Few residues on this binding site stand out like one arginine, a long, positively charged side chain on a helix, with greasy neighbors on one side and more arginines on the other. The target is a transcriptional regulatory protein from Mycobacteriaceae, and the binder is a small helical protein. The structures here were modelled and the binding effects predicted, not measured, so any of them could be wrong.

Target sequence: MVGTTMEDIGRTAGVSRATVYRYFPNREAVMSGVIIRAAERYLDRINPRIAEHTDLGSALVDFVEYTVEAARREEIIGLLFGSDEELAGVGLAAGTSTSLFELVTEFLRPIFRRHWSYVEPGVSVDDAAEWVLRTILSLLTVRGPRERSRDGLRTFLSRFLLPAILASDHCRPM
Starting binder: SRRSRVIAMLRRLLALFVWFFRQFRREGASDPEERREIEELYYEIKRVYREEAEETGSDEVLELLAELEEAYRRL

The predicted pose of the binder on its target:
Amino acid sequence: MVGTTMEDIGRTAGVSRATVYRYFPNREAVMSGVIIRAAERYLDRINPRIAEHTDLGSALVDFVEYTVEAARREEIIGLLFGSDEELAGVGLAAGTSTSLFELVTEFLRPIFRRHWSYVEPGVSVDDAAEWVLRTILSLLTVRGPRERSRDGLRTFLSRFLLPAILASDHCRPM
Amino acid sequence: SRRSRVIAMLRRLLALFVWFFRQFRREGASDPEERREIEELYYEIKRVYREEAEETGSDEVLELLAELEEAYRRL
């Protein structure tokens, strides 16, 4: 008989975060945990693409645009970033969102560190990552009055996402 | 309804599991840690499905459970 306990799971998977000892007492908690694991995998997959950029602006615009386009092609990517209103109705958004903000912040931190000279003085990585994630969430969960081409979305992000993050001498597209 | 929302959630879990498994296959990884992660995820999801099936006796939940088991068997 396989007795699967939280101790057994933690021992075999290596200790990753305190989530091993968090019970999944109901289906919503399991869903949140699965979404976070899948989001982690997604970020690992795209990391080489985002890490190759030579400036922060292009990295952030590419991260947002690529994720929005990926969500349009793969419904699952949309689920990772909270675009499913049915699941929100079961209270998943509050518990999942904290972990997702942490994941995206840690994903972006080395990218910000590499390009720290681009960052507006006084803007923290935590705040910038939050703004980036909120931009993705908004684009995926709220349908705007117009569709944008990929170039149109990149222009929109350069004009409205980047100025909040980049020092003013780095806000213009190169 | 509550039943419709639960079914929608269970479909999402299955889709996430299949997607998650596909990521490992794309990377060509067969390392034991990755296989263990897939197995842990499978049993967490399967437990949710079994509990719901026991609570409701729903044919839709039983069908989703069978689909989950089939997806895992194809590992």

The arginine is target Arg41. In the starting model, Glu27 and Glu34 of the binder both paired with it. Helix 1 of the binder laid Leu13, Leu16 and Trp19 over a greasy patch that included target Met31, Val34 and Ile76. Helix 2 brought Glu44 to target Arg37 and Glu52 to target Arg27. This was the first working design, and each later design was compared with the working design of its moment.

The first design was L16M/R26Q. Binder Leu16, in helix 1, packed on target Met31, Val34, Ile76 and Leu79, while Arg26, near the end of that helix, sat close to the like charge of target Arg45. In shorthand: L16M/R26Q versus the working design, predicted far worse. The starting binder was kept. Met16 now met Val34, Ile35 and Ile76, Gln26 held nothing steadily, and the pose shifted, costing binder Arg12 its salt bridge with target Asp84. The two swaps cannot be separated.

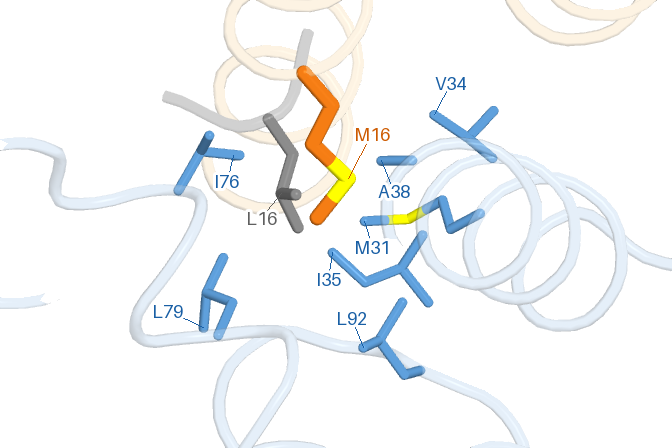
L16M in close-up, with the old side chain gray, the new one orange and target residues, including Met31, Val34, Ile76 and Leu79, blue. Only one of the repeated predictions is pictured each time, with dashes for its possible hydrogen bonds; only those that persist from model to model count as bonds in the text.

Next came V48A, in helix 2, where Val48 packed on target Arg27 and Val30. As long as V48A was included, the binder was predicted to underperform the working design by a wide margin, so Val48 stayed. The model could not settle on a pose. Alanine is smaller, and probably left too little surface to cover Val30.

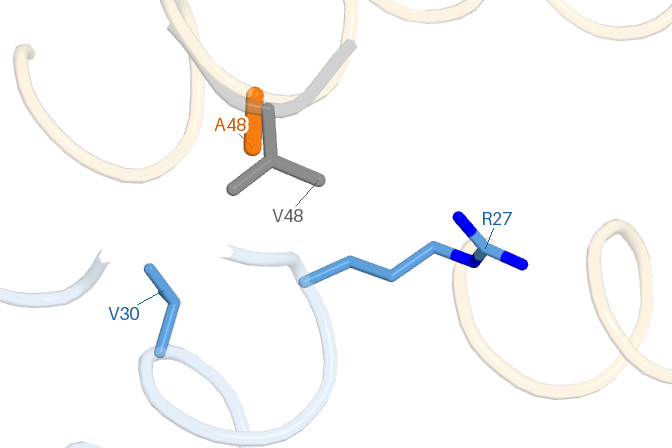
V48A laid onto the earlier design's pose, beside target Arg27 and Val30.

E37L changed a helix 2 glutamate that only grazed target Arg37. Scoring placed E37L far below the working design, again a prediction, and Glu37 was retained. No reliable pose came back, so there were no new contacts to read. Leucine carries no charge, which may suit a neighborhood of arginines poorly.

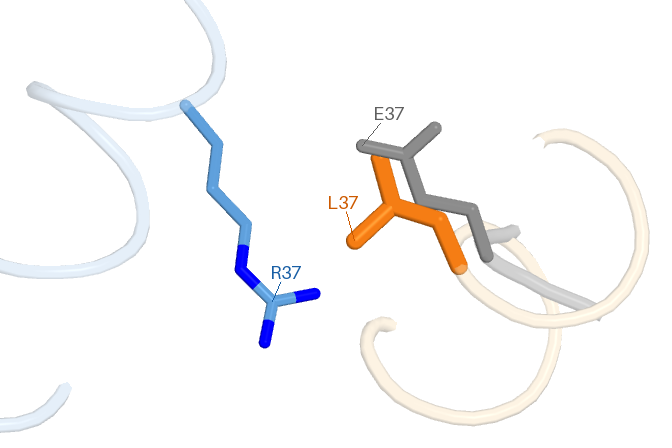
E37L laid onto the earlier design's pose, near target Arg37.

R12E reversed a charge in helix 1. Arg12 packed on target Leu79 and Leu87 and formed a salt bridge with target Asp84. In shorthand: R12E versus the working design, predicted far worse, and the swap was dropped. The pose was not trustworthy. The likely reason is simple: a glutamate facing an aspartate repels where arginine attracted.

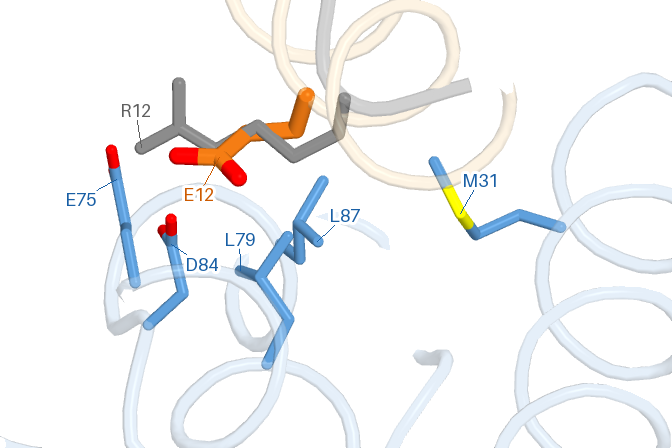
R12E laid onto the earlier design's pose, with target Leu79, Asp84 and Leu87 among the residues drawn.

R12Y/L41M returned to Arg12 and added Leu41, a helix 2 residue that packed on target Val34 and Arg37. With R12Y/L41M included, the binder was expected to fall far short of the working design, which carried on unchanged. The pose was too uncertain to interpret. Tyrosine has no positive charge to offer Asp84, but L41M came along with it, so the blame stays shared.

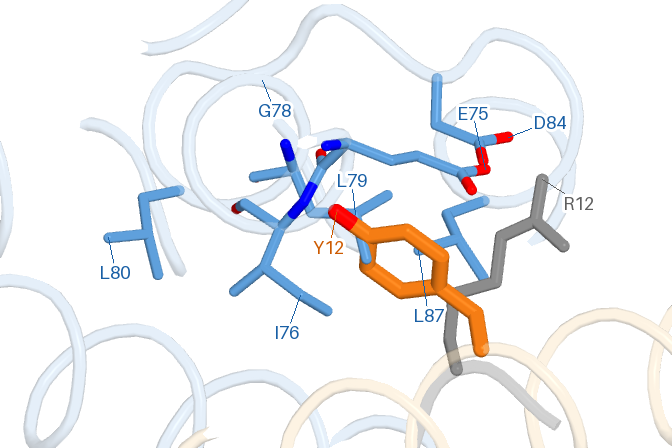
R12Y laid onto the earlier design's pose, with target Leu79, Asp84 and Leu87 among the residues drawn.

Q23E/R36Y paired a helix 1 glutamine that packed on target Arg41 with a helix 2 arginine that had no steady partner on the target. Scoring placed this design level with the working design, by prediction, and the working design was kept. Glu23 stayed on Arg41 and gained a salt bridge with target Arg45, while Tyr36 still touched nothing steadily. Binder Met9 lost target Leu87 and Ile45 lost target Val34, which may have offset the new charge pair.

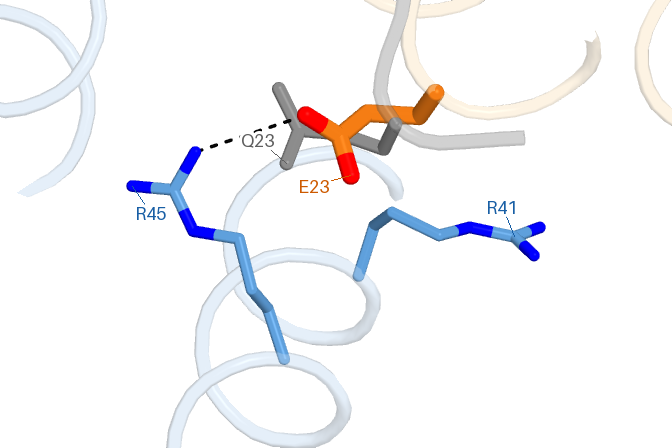
Q23E in close-up, with target Arg41 and Arg45.

R26K/E37Y kept the positive charge near target Arg45 and replaced Glu37, which still only brushed target Arg37. In shorthand: R26K/E37Y versus the working design, predicted far worse, so neither swap went forward. The model gave no dependable pose. Tyrosine, like leucine, removed the negative charge at position 37, though R26K could have contributed.

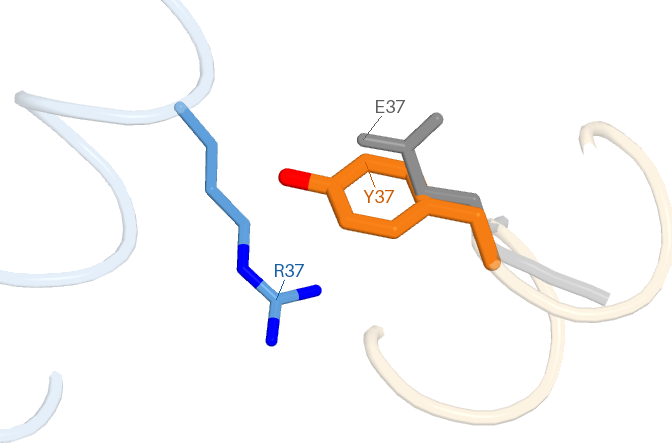
E37Y laid onto the earlier design's pose, near target Arg37.

M9I/W19E altered two helix 1 residues. Met9 packed on target Arg27 and Leu87, and Trp19 on target Ala38, Tyr42, Ile76 and Ile77. As long as M9I/W19E was included, the binder was predicted to trail the working design badly, and both old residues stayed. The pose fell below what could be trusted. A charged glutamate is a poor match for two isoleucines, but M9I was not tested alone.

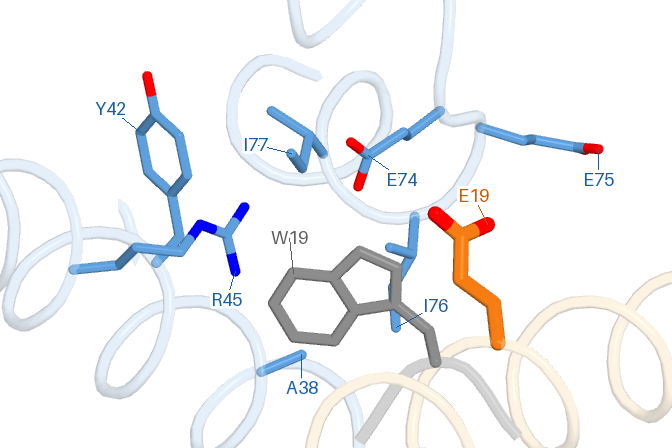
W19E in close-up, with target Ala38, Tyr42, Ile76 and Ile77 among the residues drawn.

R2E changed an arginine near the start of helix 1 that had no steady contact with the target. Scoring placed R2E above the working design, as a prediction, and it became the new working design. Glu2 just grazed target Arg27. Opposite charges may have helped, though so slight a contact explains little by itself.

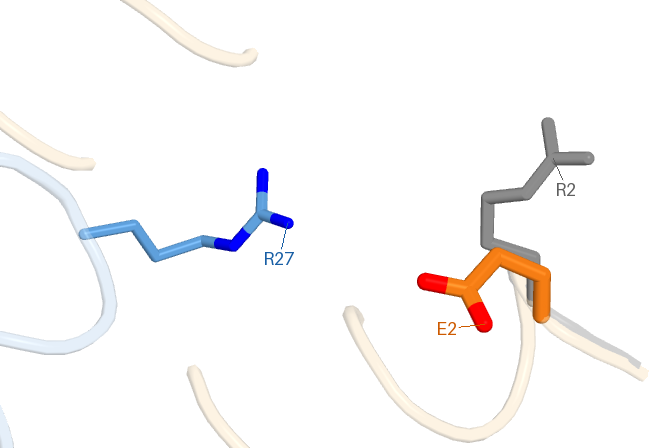
R2E in close-up, with target Arg27.

V6Y/A8K built on that binder. In helix 1, Val6 now only skimmed target Arg27, and Ala8 packed on target Glu86. In shorthand: V6Y/A8K versus the working design, predicted far worse, and the R2E binder stood. Tyr6 moved onto target Phe24, and binder Glu55 gained a salt bridge with Arg27. Lys8 found no steady partner despite the opposite charge of Glu86. These contacts do not explain the size of the drop.

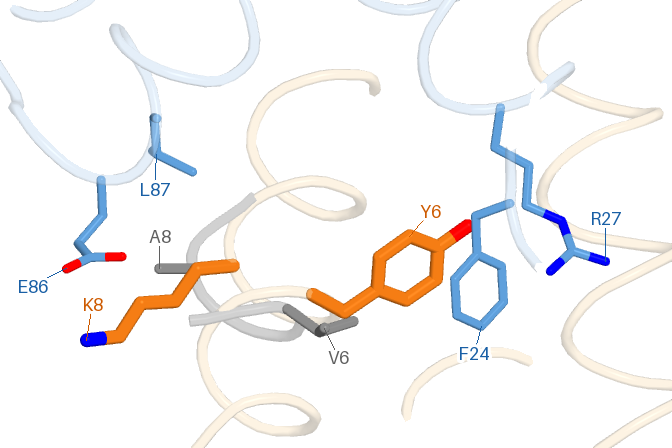
V6Y and A8K in close-up, with target Phe24, Arg27, Glu86 and Leu87.

E37K/E52S changed two helix 2 glutamates. In this working design Glu37 formed a salt bridge with target Arg41, and Glu52 formed one with target Arg27. With E37K/E52S included, the binder was predicted to do far worse than the working design, which was retained. Lys37 held nothing steadily, and Ser52 kept only a hydrogen bond to Arg27. Binder Glu27 and Glu55 picked up salt bridges with Arg41 and Arg27, evidently without making up the loss. Lysine near arginine probably repels, but the swaps were not separated.

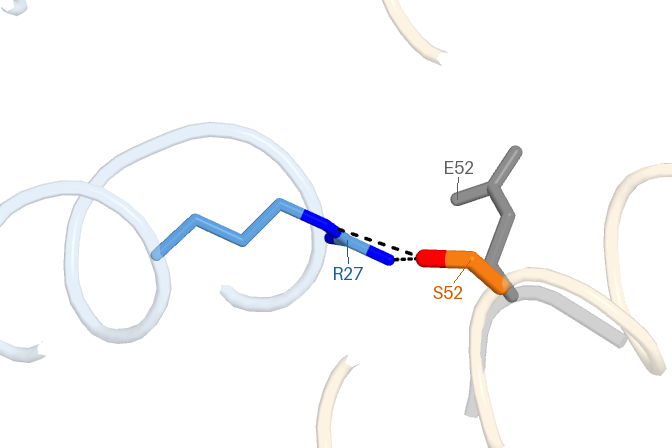
E52S with the old binder laid onto the new pose, near target Arg27.

A15L enlarged a small helix 1 residue that lightly touched target Ile76. Scoring placed A15L below the working design, a plain predicted loss, and Ala15 stayed. Leu15 touched Ile76 no more firmly, while binder Ala8 lost target Glu86 and Phe24 lost target Arg41. The extra bulk may have disturbed the fit.

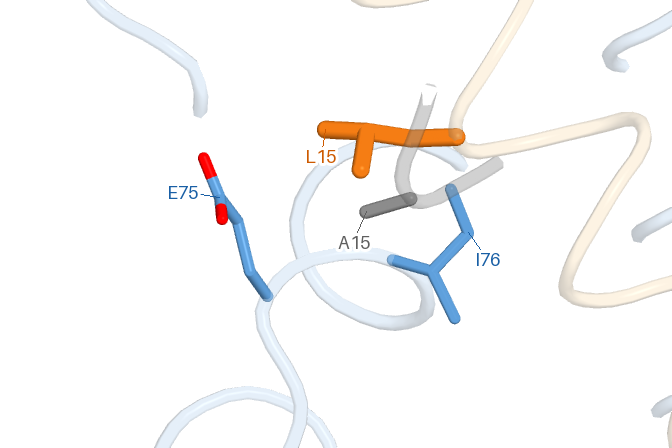
A15L in close-up, with target Glu75 and Ile76.

R5F/E37I took on Arg5, whose side chain hydrogen-bonded to the backbone of target Gly89 and packed on Gly89 and Val90, together with Glu37 and its salt bridge to target Arg41. In shorthand: R5F/E37I versus the working design, predicted far worse, and it was set aside. No pose could be relied on. Phenylalanine cannot supply that side-chain hydrogen bond, and isoleucine cannot pair with Arg41; either loss could matter.

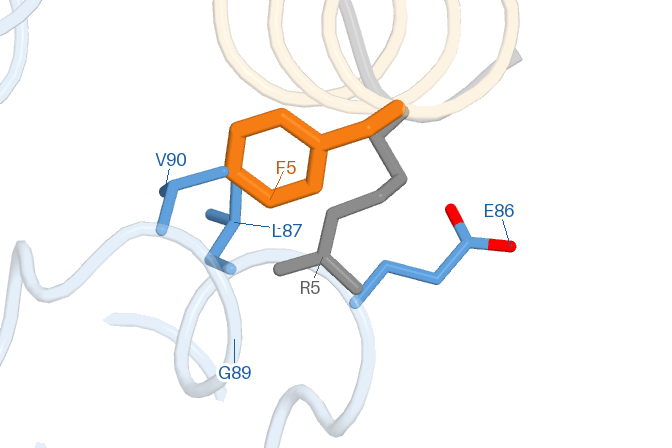
R5F laid onto the earlier design's pose, with target Glu86, Leu87, Gly89 and Val90.

E37D kept the negative charge at position 37 but shortened the side chain that paired with target Arg41. As long as E37D was included, the binder was predicted to underperform the working design, plainly rather than drastically, and Glu37 was kept. Asp37 merely brushed target Arg37, and binder Ala8 and Phe24 lost their contacts with Glu86 and Arg41. The shorter reach probably cost the salt bridge.

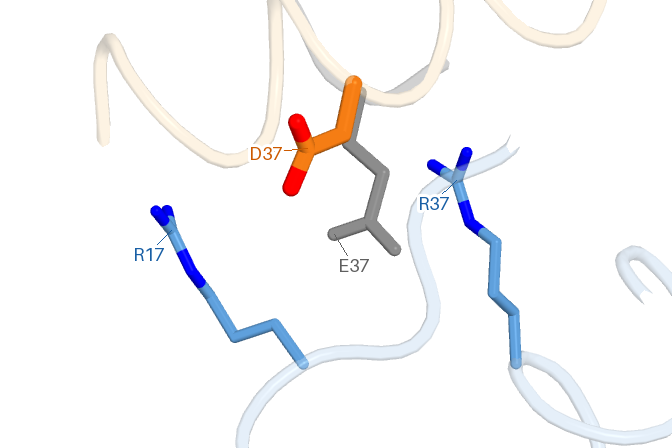
E37D with the old binder laid onto the new pose, near target Arg17 and Arg37.

V18R/F21V changed two helix 1 residues, neither with a steady contact on the target. Scoring placed V18R/F21V above the working design, by prediction, and it took over as the working design. Neither new residue touched the target steadily. Binder Glu34 now packed on target Arg41, while Ala8, Met9 and Phe24 lost contacts with Glu86, Leu87 and Arg41. The contacts do not account for the gain, and the swaps were not tested apart.

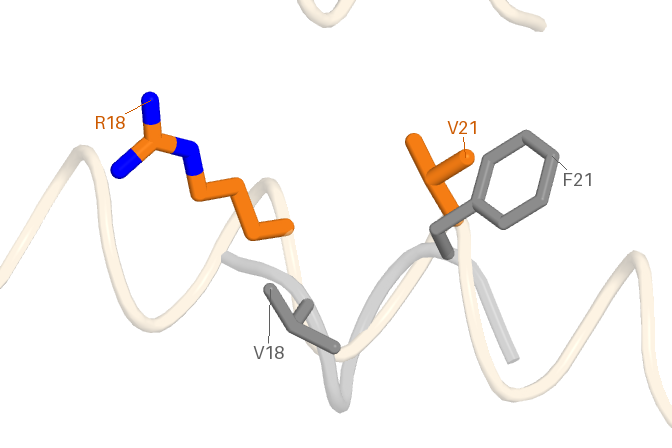
V18R and F21V in close-up, with no target residue close enough to be drawn.

That design finished as the overall best, predicted far better than the starting binder, from which it differed by R2E, V18R and F21V.

Final binder: SERSRVIAMLRRLLALFRWFVRQFRREGASDPEERREIEELYYEIKRVYREEAEETGSDEVLELLAELEEAYRRL

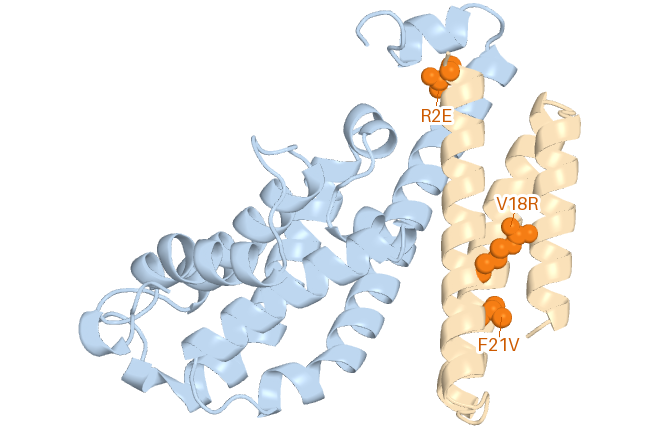
The whole final complex, target pale blue and binder pale orange, with the side chains that differ from the start as orange spheres.

What did the predictions favor on this target? First, acid for its arginines. Position 37 of the binder favored glutamate: leucine and aspartate each lost ground alone, and tyrosine, lysine and isoleucine did so in company. In the final model, Glu34 and Glu37 paired with target Arg41, Glu44 with Arg37, Glu52 with Arg27 and Glu55 with Arg22.

Second, a positive charge at position 12 for target Asp84. Glutamate there failed alone, and tyrosine failed alongside L41M.

Third, well-fitted greasy side chains. Val48 should keep its size, and position 15 should stay small. Leu13, Leu16 and Trp19 covered the greasy patch in the final model, but Leu16 and Trp19 were changed only in pairs, so their separate worth is unproven. The same doubt covers Arg5, Val6, Ala8 and Glu52.

Avoid acid facing Asp84, and avoid trading Glu37 for a greasy, basic or shorter side chain. Positions off the interface deserve testing too: V18R/F21V was predicted to help without touching the target, for reasons the contacts leave open.